The target was a DUF3764 domain-containing protein from Rhodospirillales. Its binding site spanned helices, strands and loops, mixing hydrophobic side chains with polar and acidic ones.

Target sequence: MSLTAIITFEISNTYEEWEPGFYAAQPTARKAGIYDLAHGYDPENPNKCMVVVQAPSVEALQEFFNKNVEAVAASGHIIESTLISFYNV

The binder, an antibody Fv, started as: VH: EVQLQQSGAELVRPGASVKLSCTASGFTFTNAFAHWVKQRPEQGLEWIGRILLKNGETRYAPKFQDKATITADTSSNTAYLQLSSLTSEDTAVYYCTRQDVDSGKSMAYWGQGTTLTVSS VL: DIQMTQTTSSLSASLGDRVTISCRASQDIFFMLNWYQQKPDGTVKLLIYYTNNLHSGVPSRFSGSGSGTDYSLTISNLEQEDIATYFCQQSKGNTFTFGGGTKLEIK

Computation alone supplied the structures and decided whether each change strengthened, weakened or maintained binding. Numbering is sequential along each chain; antibody residues are marked heavy-chain or light-chain, and unmarked residues are the target's.

In the starting model, light-chain Phe30, Phe31 and Tyr50 lay along the target's helical stretch from Val58 to Val69, while several side chains surrounded Glu80, including heavy-chain Arg50 in a salt bridge. Each mutant was made from, and compared with, the current lead, initially this design.

The first mutation, heavy-chain Asp102→Met in CDR-H3, replaced an aspartate that only grazed Glu70, Ala73 and Ala74. The predicted effect was strongly negative. The mutant could not be placed reliably on the target, and such faint original contacts did not explain the loss.

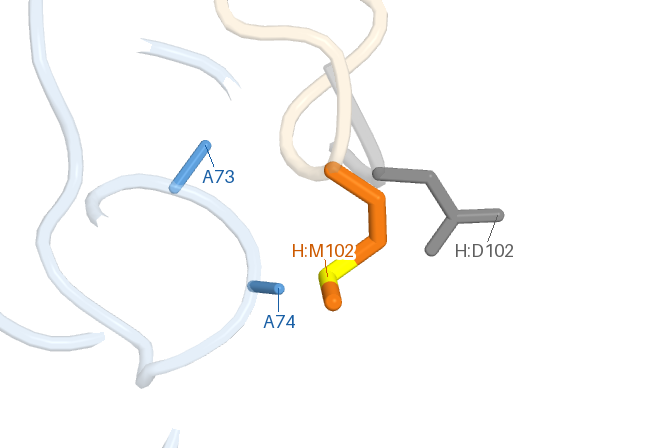
Heavy-chain Asp102→Met is overlaid on the earlier pose near Ala73 and Ala74, with the old side chain gray, the new one orange and the target blue. Only one of the repeated predictions is pictured each time, with dashes for its possible hydrogen bonds; the discussion ignores those that don't recur across predictions.

Light-chain Asn94→Leu changed a CDR-L3 residue that brushed Leu83. The predicted effect was neutral, and the current lead stayed. Leucine packed against Leu83, but this hydrophobic contact apparently brought no net gain.

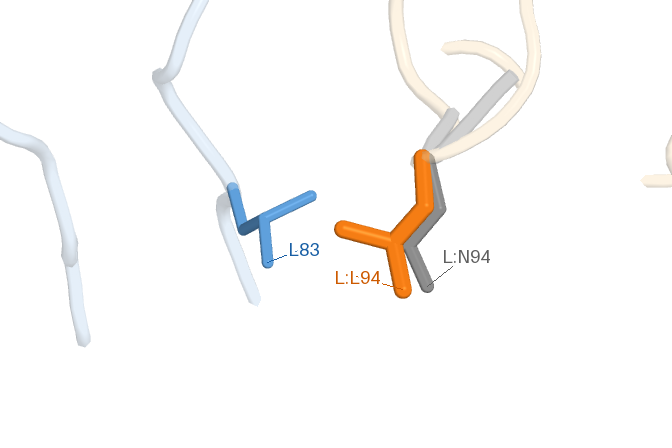
Light-chain Asn94→Leu is shown beside Leu83.

Heavy-chain Asn31→Leu, at a CDR-H1 residue resting on Ser12, was paired with heavy-chain Asp102→Thr, near Glu70, Ala73 and Ala74. Together they had a strongly negative predicted effect and gave no dependable pose. Both mutants lacking the aspartate had fared badly, hinting that it supported the loop, although the leucine could also have contributed.

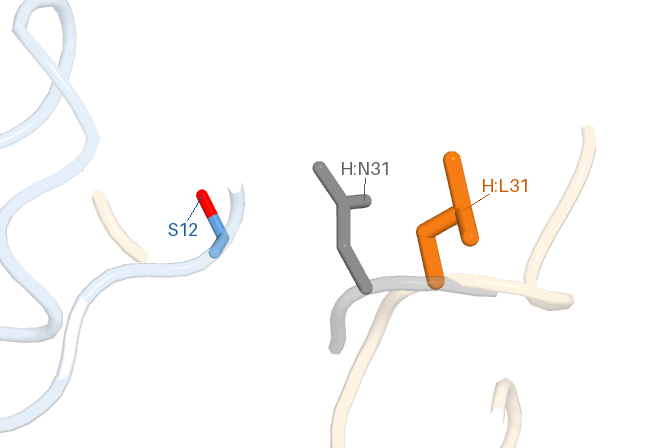
Heavy-chain Asn31→Leu is superimposed on the earlier pose beside Ser12.

In CDR-L2, light-chain Asn52→Asp altered a residue in marginal contact with Asn66. Its predicted effect was negative. The new geometry was uncertain, but an added negative charge may have suited this glutamate-bearing site poorly.

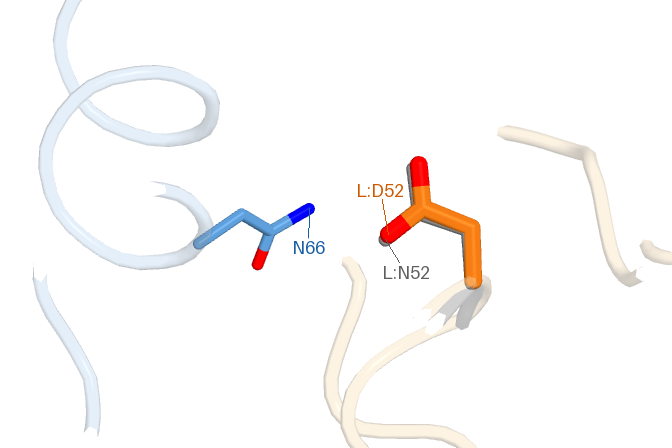
Light-chain Asn52→Asp is laid onto the earlier pose near Asn66.

Heavy-chain Lys54→Val replaced a CDR-H2 lysine that hydrogen-bonded to the backbone of Ser12. The predicted effect was negative, with no trustworthy pose. Valine's short hydrocarbon side chain cannot donate a hydrogen bond, a plausible reason for the decline.

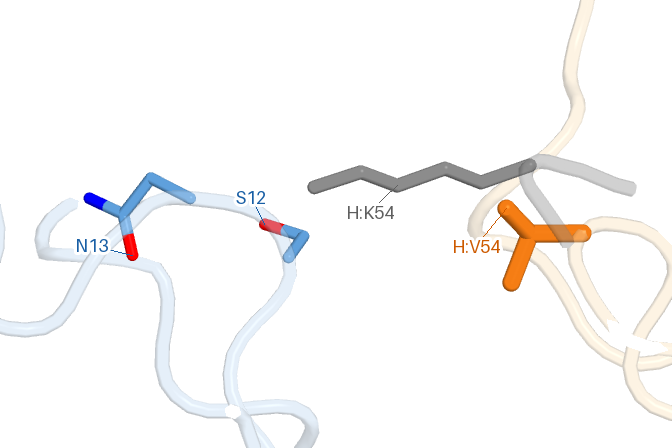
Heavy-chain Lys54→Val appears with Ser12 and Asn13.

Light-chain Tyr50→Trp enlarged a CDR-L2 ring lying against Val69 and Ile79. This was neutral in predicted effect and was not kept. Tryptophan settled against Phe65 instead, while light-chain Phe96 lost its packing on Glu80, suggesting that contacts had been traded without overall benefit.

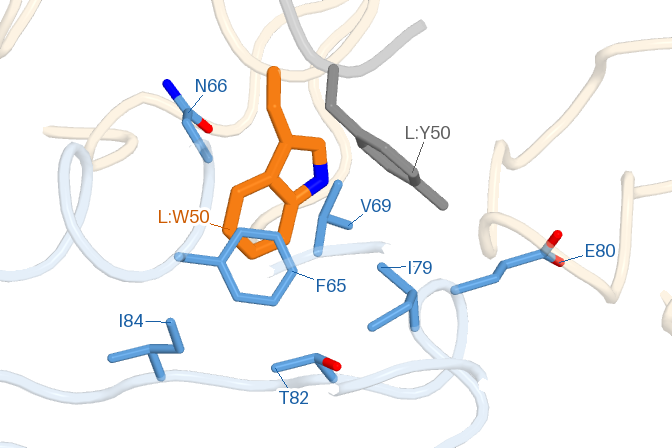
Light-chain Tyr50→Trp is shown among residues including Phe65, Val69, Ile79 and Glu80.

Heavy-chain Asn31→Thr revisited the residue resting on Ser12. Predicted binding was essentially unchanged, so the current lead remained. Threonine merely skimmed Ser12 and Ile78, which implied that close packing here contributed little.

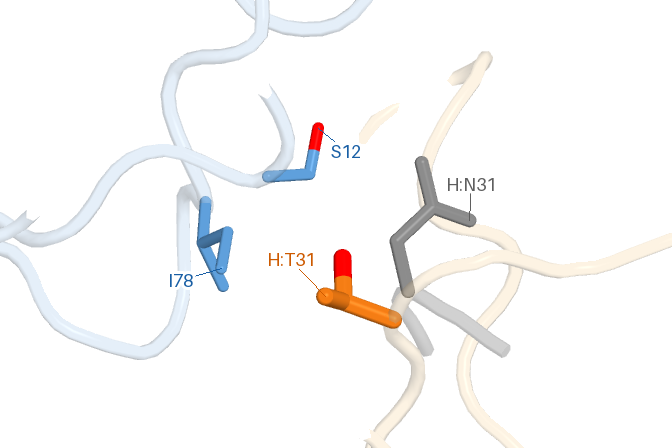
Heavy-chain Asn31→Thr appears beside Ser12 and Ile78.

Next came heavy-chain Phe33→Asp in CDR-H1 with light-chain Phe31→Leu in CDR-L1. The former ring had contacted Ile78 and Glu80, the latter Gln62, Phe65 and Asn66. A large negative effect was predicted, and no reliable pose emerged. Aspartate might have repelled Glu80, and leucine might have covered the helix less well, but their contributions could not be separated.

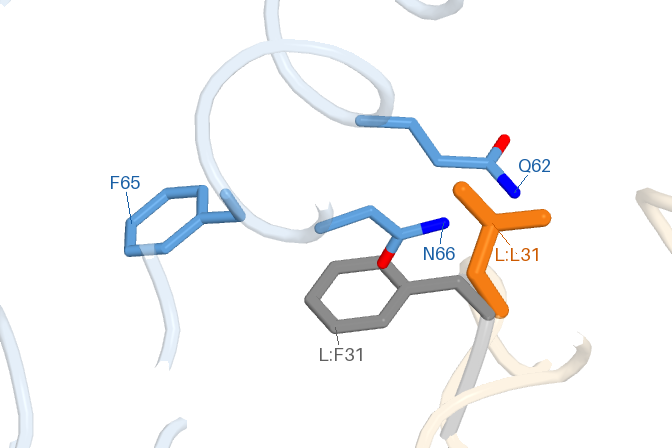
Light-chain Phe31→Leu is overlaid on the earlier pose with Gln62, Phe65 and Asn66.

Heavy-chain Phe33→Arg replaced the same ring over Ile78 and Glu80, alongside light-chain Thr51→Tyr at a CDR-L2 position without consistent target contact. The predicted effect was strongly negative, and the binding geometry was unresolved. Either a charge beside hydrophobic Ile78 or crowding within CDR-L2 could have been responsible.

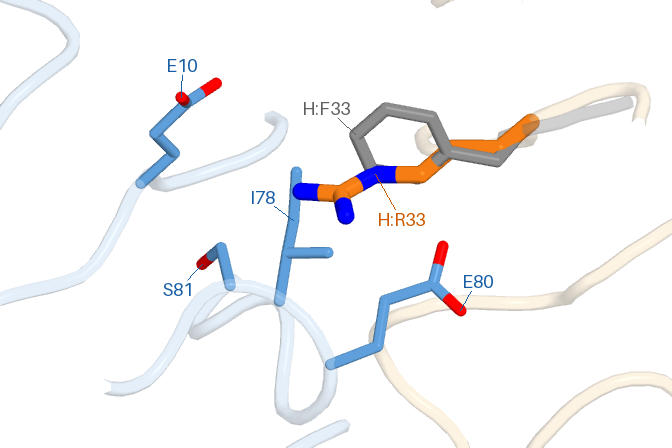
Heavy-chain Phe33→Arg is laid onto the earlier pose near Glu10, Ile78, Glu80 and Ser81.

Light-chain Phe30→Tyr added a hydroxyl to a CDR-L1 ring nestled against Val58, Gln62 and Phe86. The predicted effect proved negative. Although the pose was uncertain, these largely hydrophobic surroundings suggested a reason: burying a hydroxyl is costly unless a partner replaces its hydrogen bonds to water.

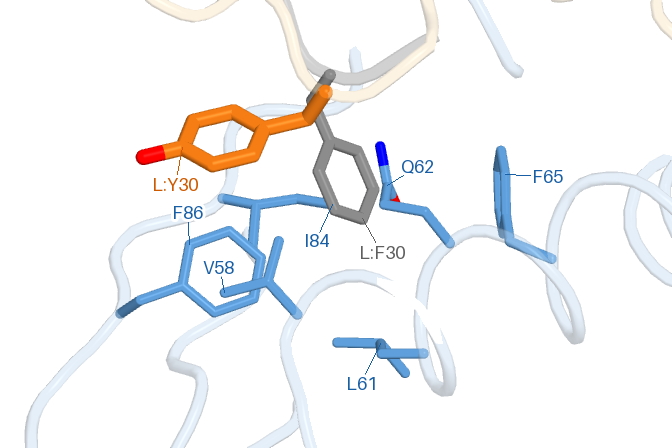
Light-chain Phe30→Tyr is shown with Val58, Leu61, Gln62, Phe65, Ile84 and Phe86.

Heavy-chain Phe33→Arg, at the contact with Ile78 and Glu80, was then combined with heavy-chain Ser103→Trp, whose CDR-H3 serine lightly touched Val69, Glu70 and Ala73. The pair had a negative predicted effect and could not be positioned with confidence. The arginine was again a suspect, though tryptophan's bulk beside the helix might also have mattered.

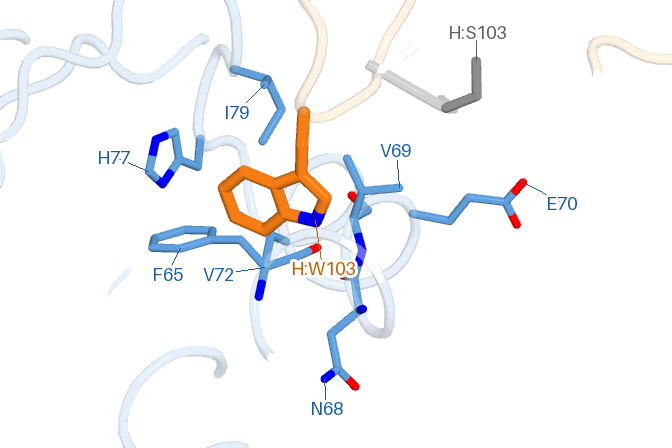
Heavy-chain Ser103→Trp is superimposed on the earlier pose near residues including Phe65, Val69 and Glu70.

Heavy-chain Glu57→Trp removed a CDR-H2 negative charge lying close to the like charge of Glu10. The predicted effect was negative, and no dependable pose resulted. Any relief of repulsion was perhaps outweighed by the difficulty of fitting a large ring into polar surroundings.

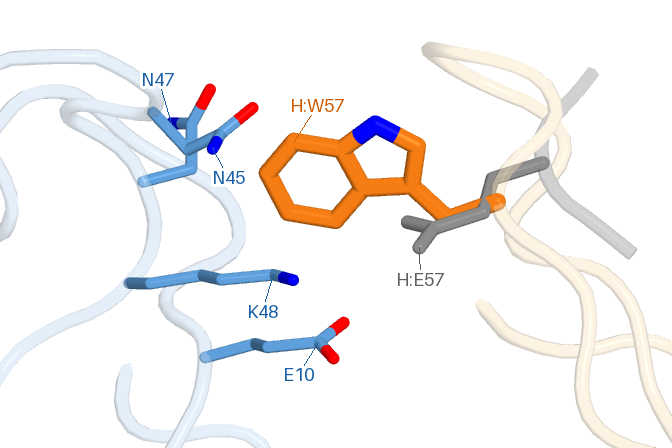
Heavy-chain Glu57→Trp appears with Glu10, Asn45, Asn47 and Lys48.

Light-chain Lys92→Tyr and light-chain Phe96→Tyr came together in CDR-L3. The lysine had only skirted Thr82, Leu83 and Ile84, while the phenylalanine lay against Glu80. The predicted effect was strongly positive, and this mutant became the current lead.

Light-chain Tyr92 packed against Leu83 and hydrogen-bonded to the backbone of Ile84, and light-chain Tyr96 preserved the Glu80 contact. Elsewhere, heavy-chain Arg59 gained a salt bridge to Glu10, and light-chain Met32 reached Phe65 and Ile79. Heavy-chain Glu57 no longer sat close to Glu10, while heavy-chain Asn31 lost its Ser12 packing and heavy-chain His35 its hydrogen bond to Glu80. Tyrosine's combination of ring and hydroxyl probably suited a strand offering both hydrophobic surface and backbone partners, but neither mutation was tested alone, so the credit belonged to the pair.

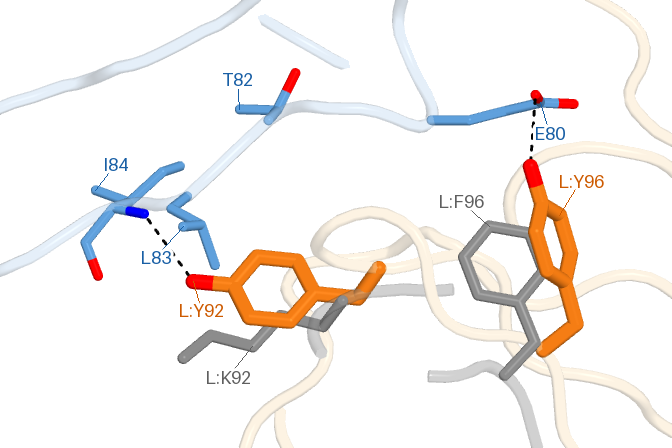
Light-chain Lys92→Tyr and Phe96→Tyr are shown with Glu80, Thr82, Leu83 and Ile84.

Heavy-chain Gly104→Trp, at a CDR-H3 glycine just reaching Ala73, accompanied light-chain Tyr92→Ser, at the new contact with Leu83 and Ile84. Their predicted effect was strongly negative. Tryptophan packed against Phe65, Val69, Val72, Ala73 and Ile79, serine hydrogen-bonded to the backbone of Thr82, and light-chain Met32 lost Phe65. The added packing may not have repaid the loss of tyrosine's hold on the strand, or replacing glycine may have strained the loop.

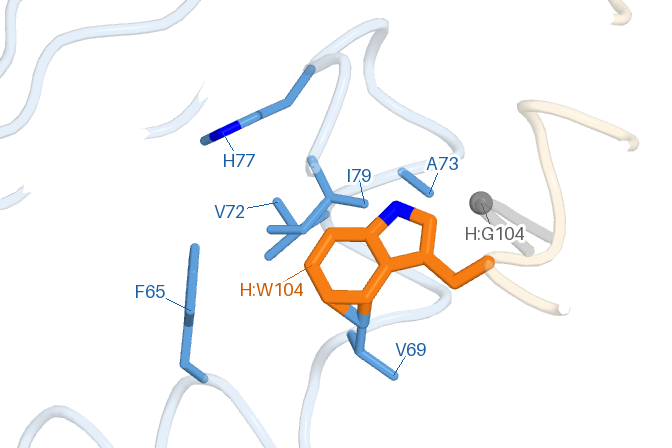
Heavy-chain Gly104→Trp appears among Phe65, Val69, Val72, Ala73, His77 and Ile79.

Heavy-chain Phe33→Asn and light-chain Tyr96→His replaced rings resting on Ile78 and Glu80, respectively. The predicted effect was neutral, and neither mutation was kept. Histidine still lay against Glu80, whereas asparagine made no lasting contact. The heavy-chain ring thus seemed dispensable in this setting, so earlier losses may have reflected the introduced charges or the partner mutations.

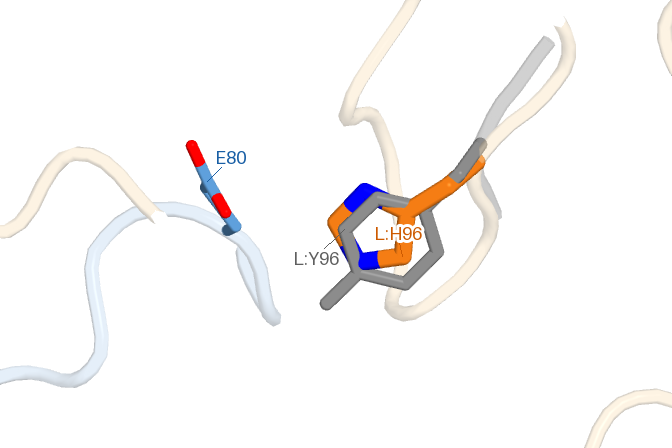
Light-chain Tyr96→His is shown beside Glu80.

Heavy-chain Ser106→Pro changed a CDR-H3 serine that had originally hydrogen-bonded to Glu80 but only grazed it in the current lead. The predicted effect was positive, and the mutation was carried forward. Proline touched Glu80 just as lightly, so contacts did not explain the gain; its ring may have restrained the loop in a favorable shape.

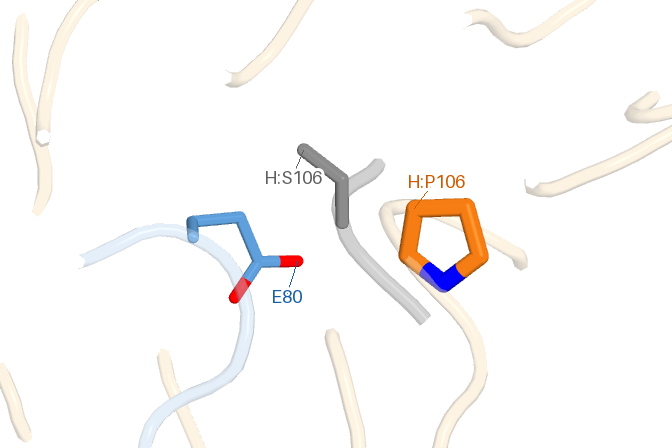
Heavy-chain Ser106→Pro appears next to Glu80.

Light-chain Asn94→Leu then returned. In the current lead, the asparagine hydrogen-bonded to Glu10, packed against Ser81 and shared a backbone-to-backbone hydrogen bond with Glu80. This time the predicted effect was negative. Leucine retained the latter two contacts but lost the Glu10 bond. The same mutation had probably been harmless earlier because that bond had not yet formed.

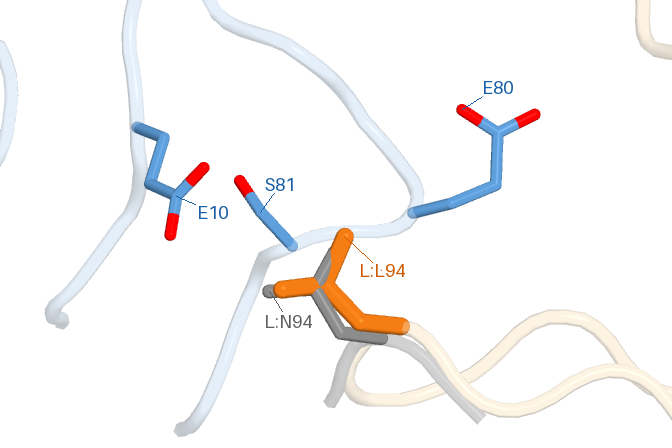
Light-chain Asn94→Leu is shown with Glu10, Glu80 and Ser81.

Heavy-chain Phe33→Arg, at the ring on Ile78, was joined by heavy-chain Gln99→Leu, whose CDR-H3 glutamine hydrogen-bonded to Glu80. A negative effect was predicted. Arginine only brushed Ile78 and Glu80, and leucine scarcely reached Glu80. Light-chain Tyr96 gained a hydrogen bond to Glu80, but light-chain Tyr50 lost its own, and light-chain Phe30 lost its packing on Leu61. Disturbing the glutamate's polar partners was a plausible cause, though neither mutation could be singled out.

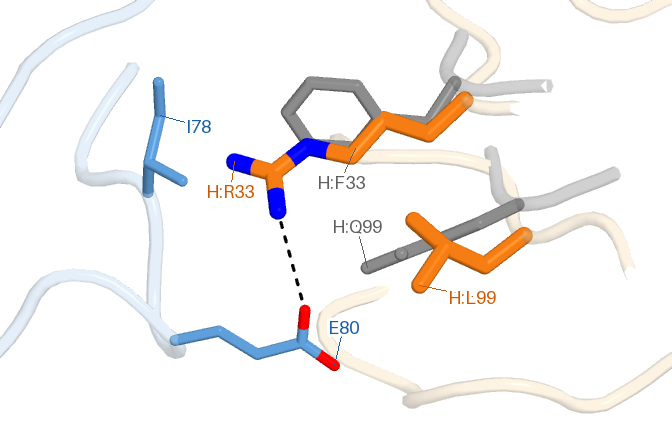
Heavy-chain Phe33→Arg and Gln99→Leu appear with Ile78 and Glu80.

The best design overall carried light-chain Lys92→Tyr, light-chain Phe96→Tyr and heavy-chain Ser106→Pro. Relative to the start, their predicted effect was strongly positive, and the interface was modelled with confidence.

Final sequence: VH: EVQLQQSGAELVRPGASVKLSCTASGFTFTNAFAHWVKQRPEQGLEWIGRILLKNGETRYAPKFQDKATITADTSSNTAYLQLSSLTSEDTAVYYCTRQDVDSGKPMAYWGQGTTLTVSS VL: DIQMTQTTSSLSASLGDRVTISCRASQDIFFMLNWYQQKPDGTVKLLIYYTNNLHSGVPSRFSGSGSGTDYSLTISNLEQEDIATYFCQQSYGNTYTFGGGTKLEIK

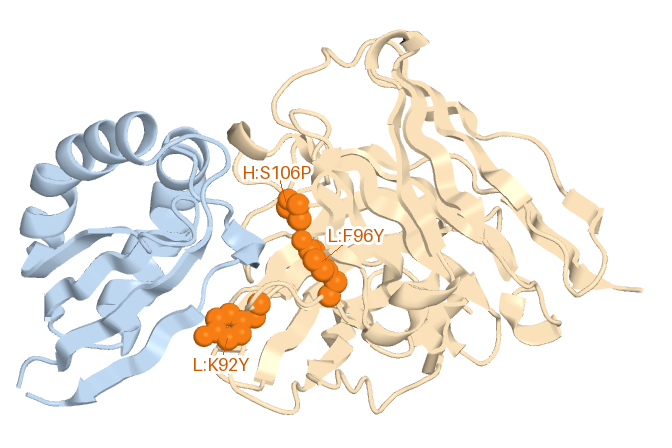
The final complex shows the target in pale blue, the binder in pale orange and the changed side chains as orange spheres.

For this target, the predictions favored a hydrophobic light-chain surface, with light-chain Phe30, Phe31, Met32 and Tyr50 covering the patch around Phe65 and Ile79. They favored the tyrosine pair at light-chain positions 92 and 96, along Glu80 to Ile84, and proline at heavy-chain position 106. Polar partners completed the modelled interface: heavy-chain Gln99 and light-chain Tyr50 for Glu80, heavy-chain Arg59 and light-chain Asn94 for Glu10, light-chain Asn52 and Asn53 for Asn66, and heavy-chain Lys54 for the Ser12 backbone.

The predictions disfavored replacing hydrogen-bonding side chains with aliphatic ones, adding a hydroxyl at light-chain position 30 or an acid at light-chain position 52, placing tryptophan at heavy-chain position 57, and removing heavy-chain Asp102. Charge at heavy-chain position 33 also looked unfavorable, although it was only ever tested alongside another mutation.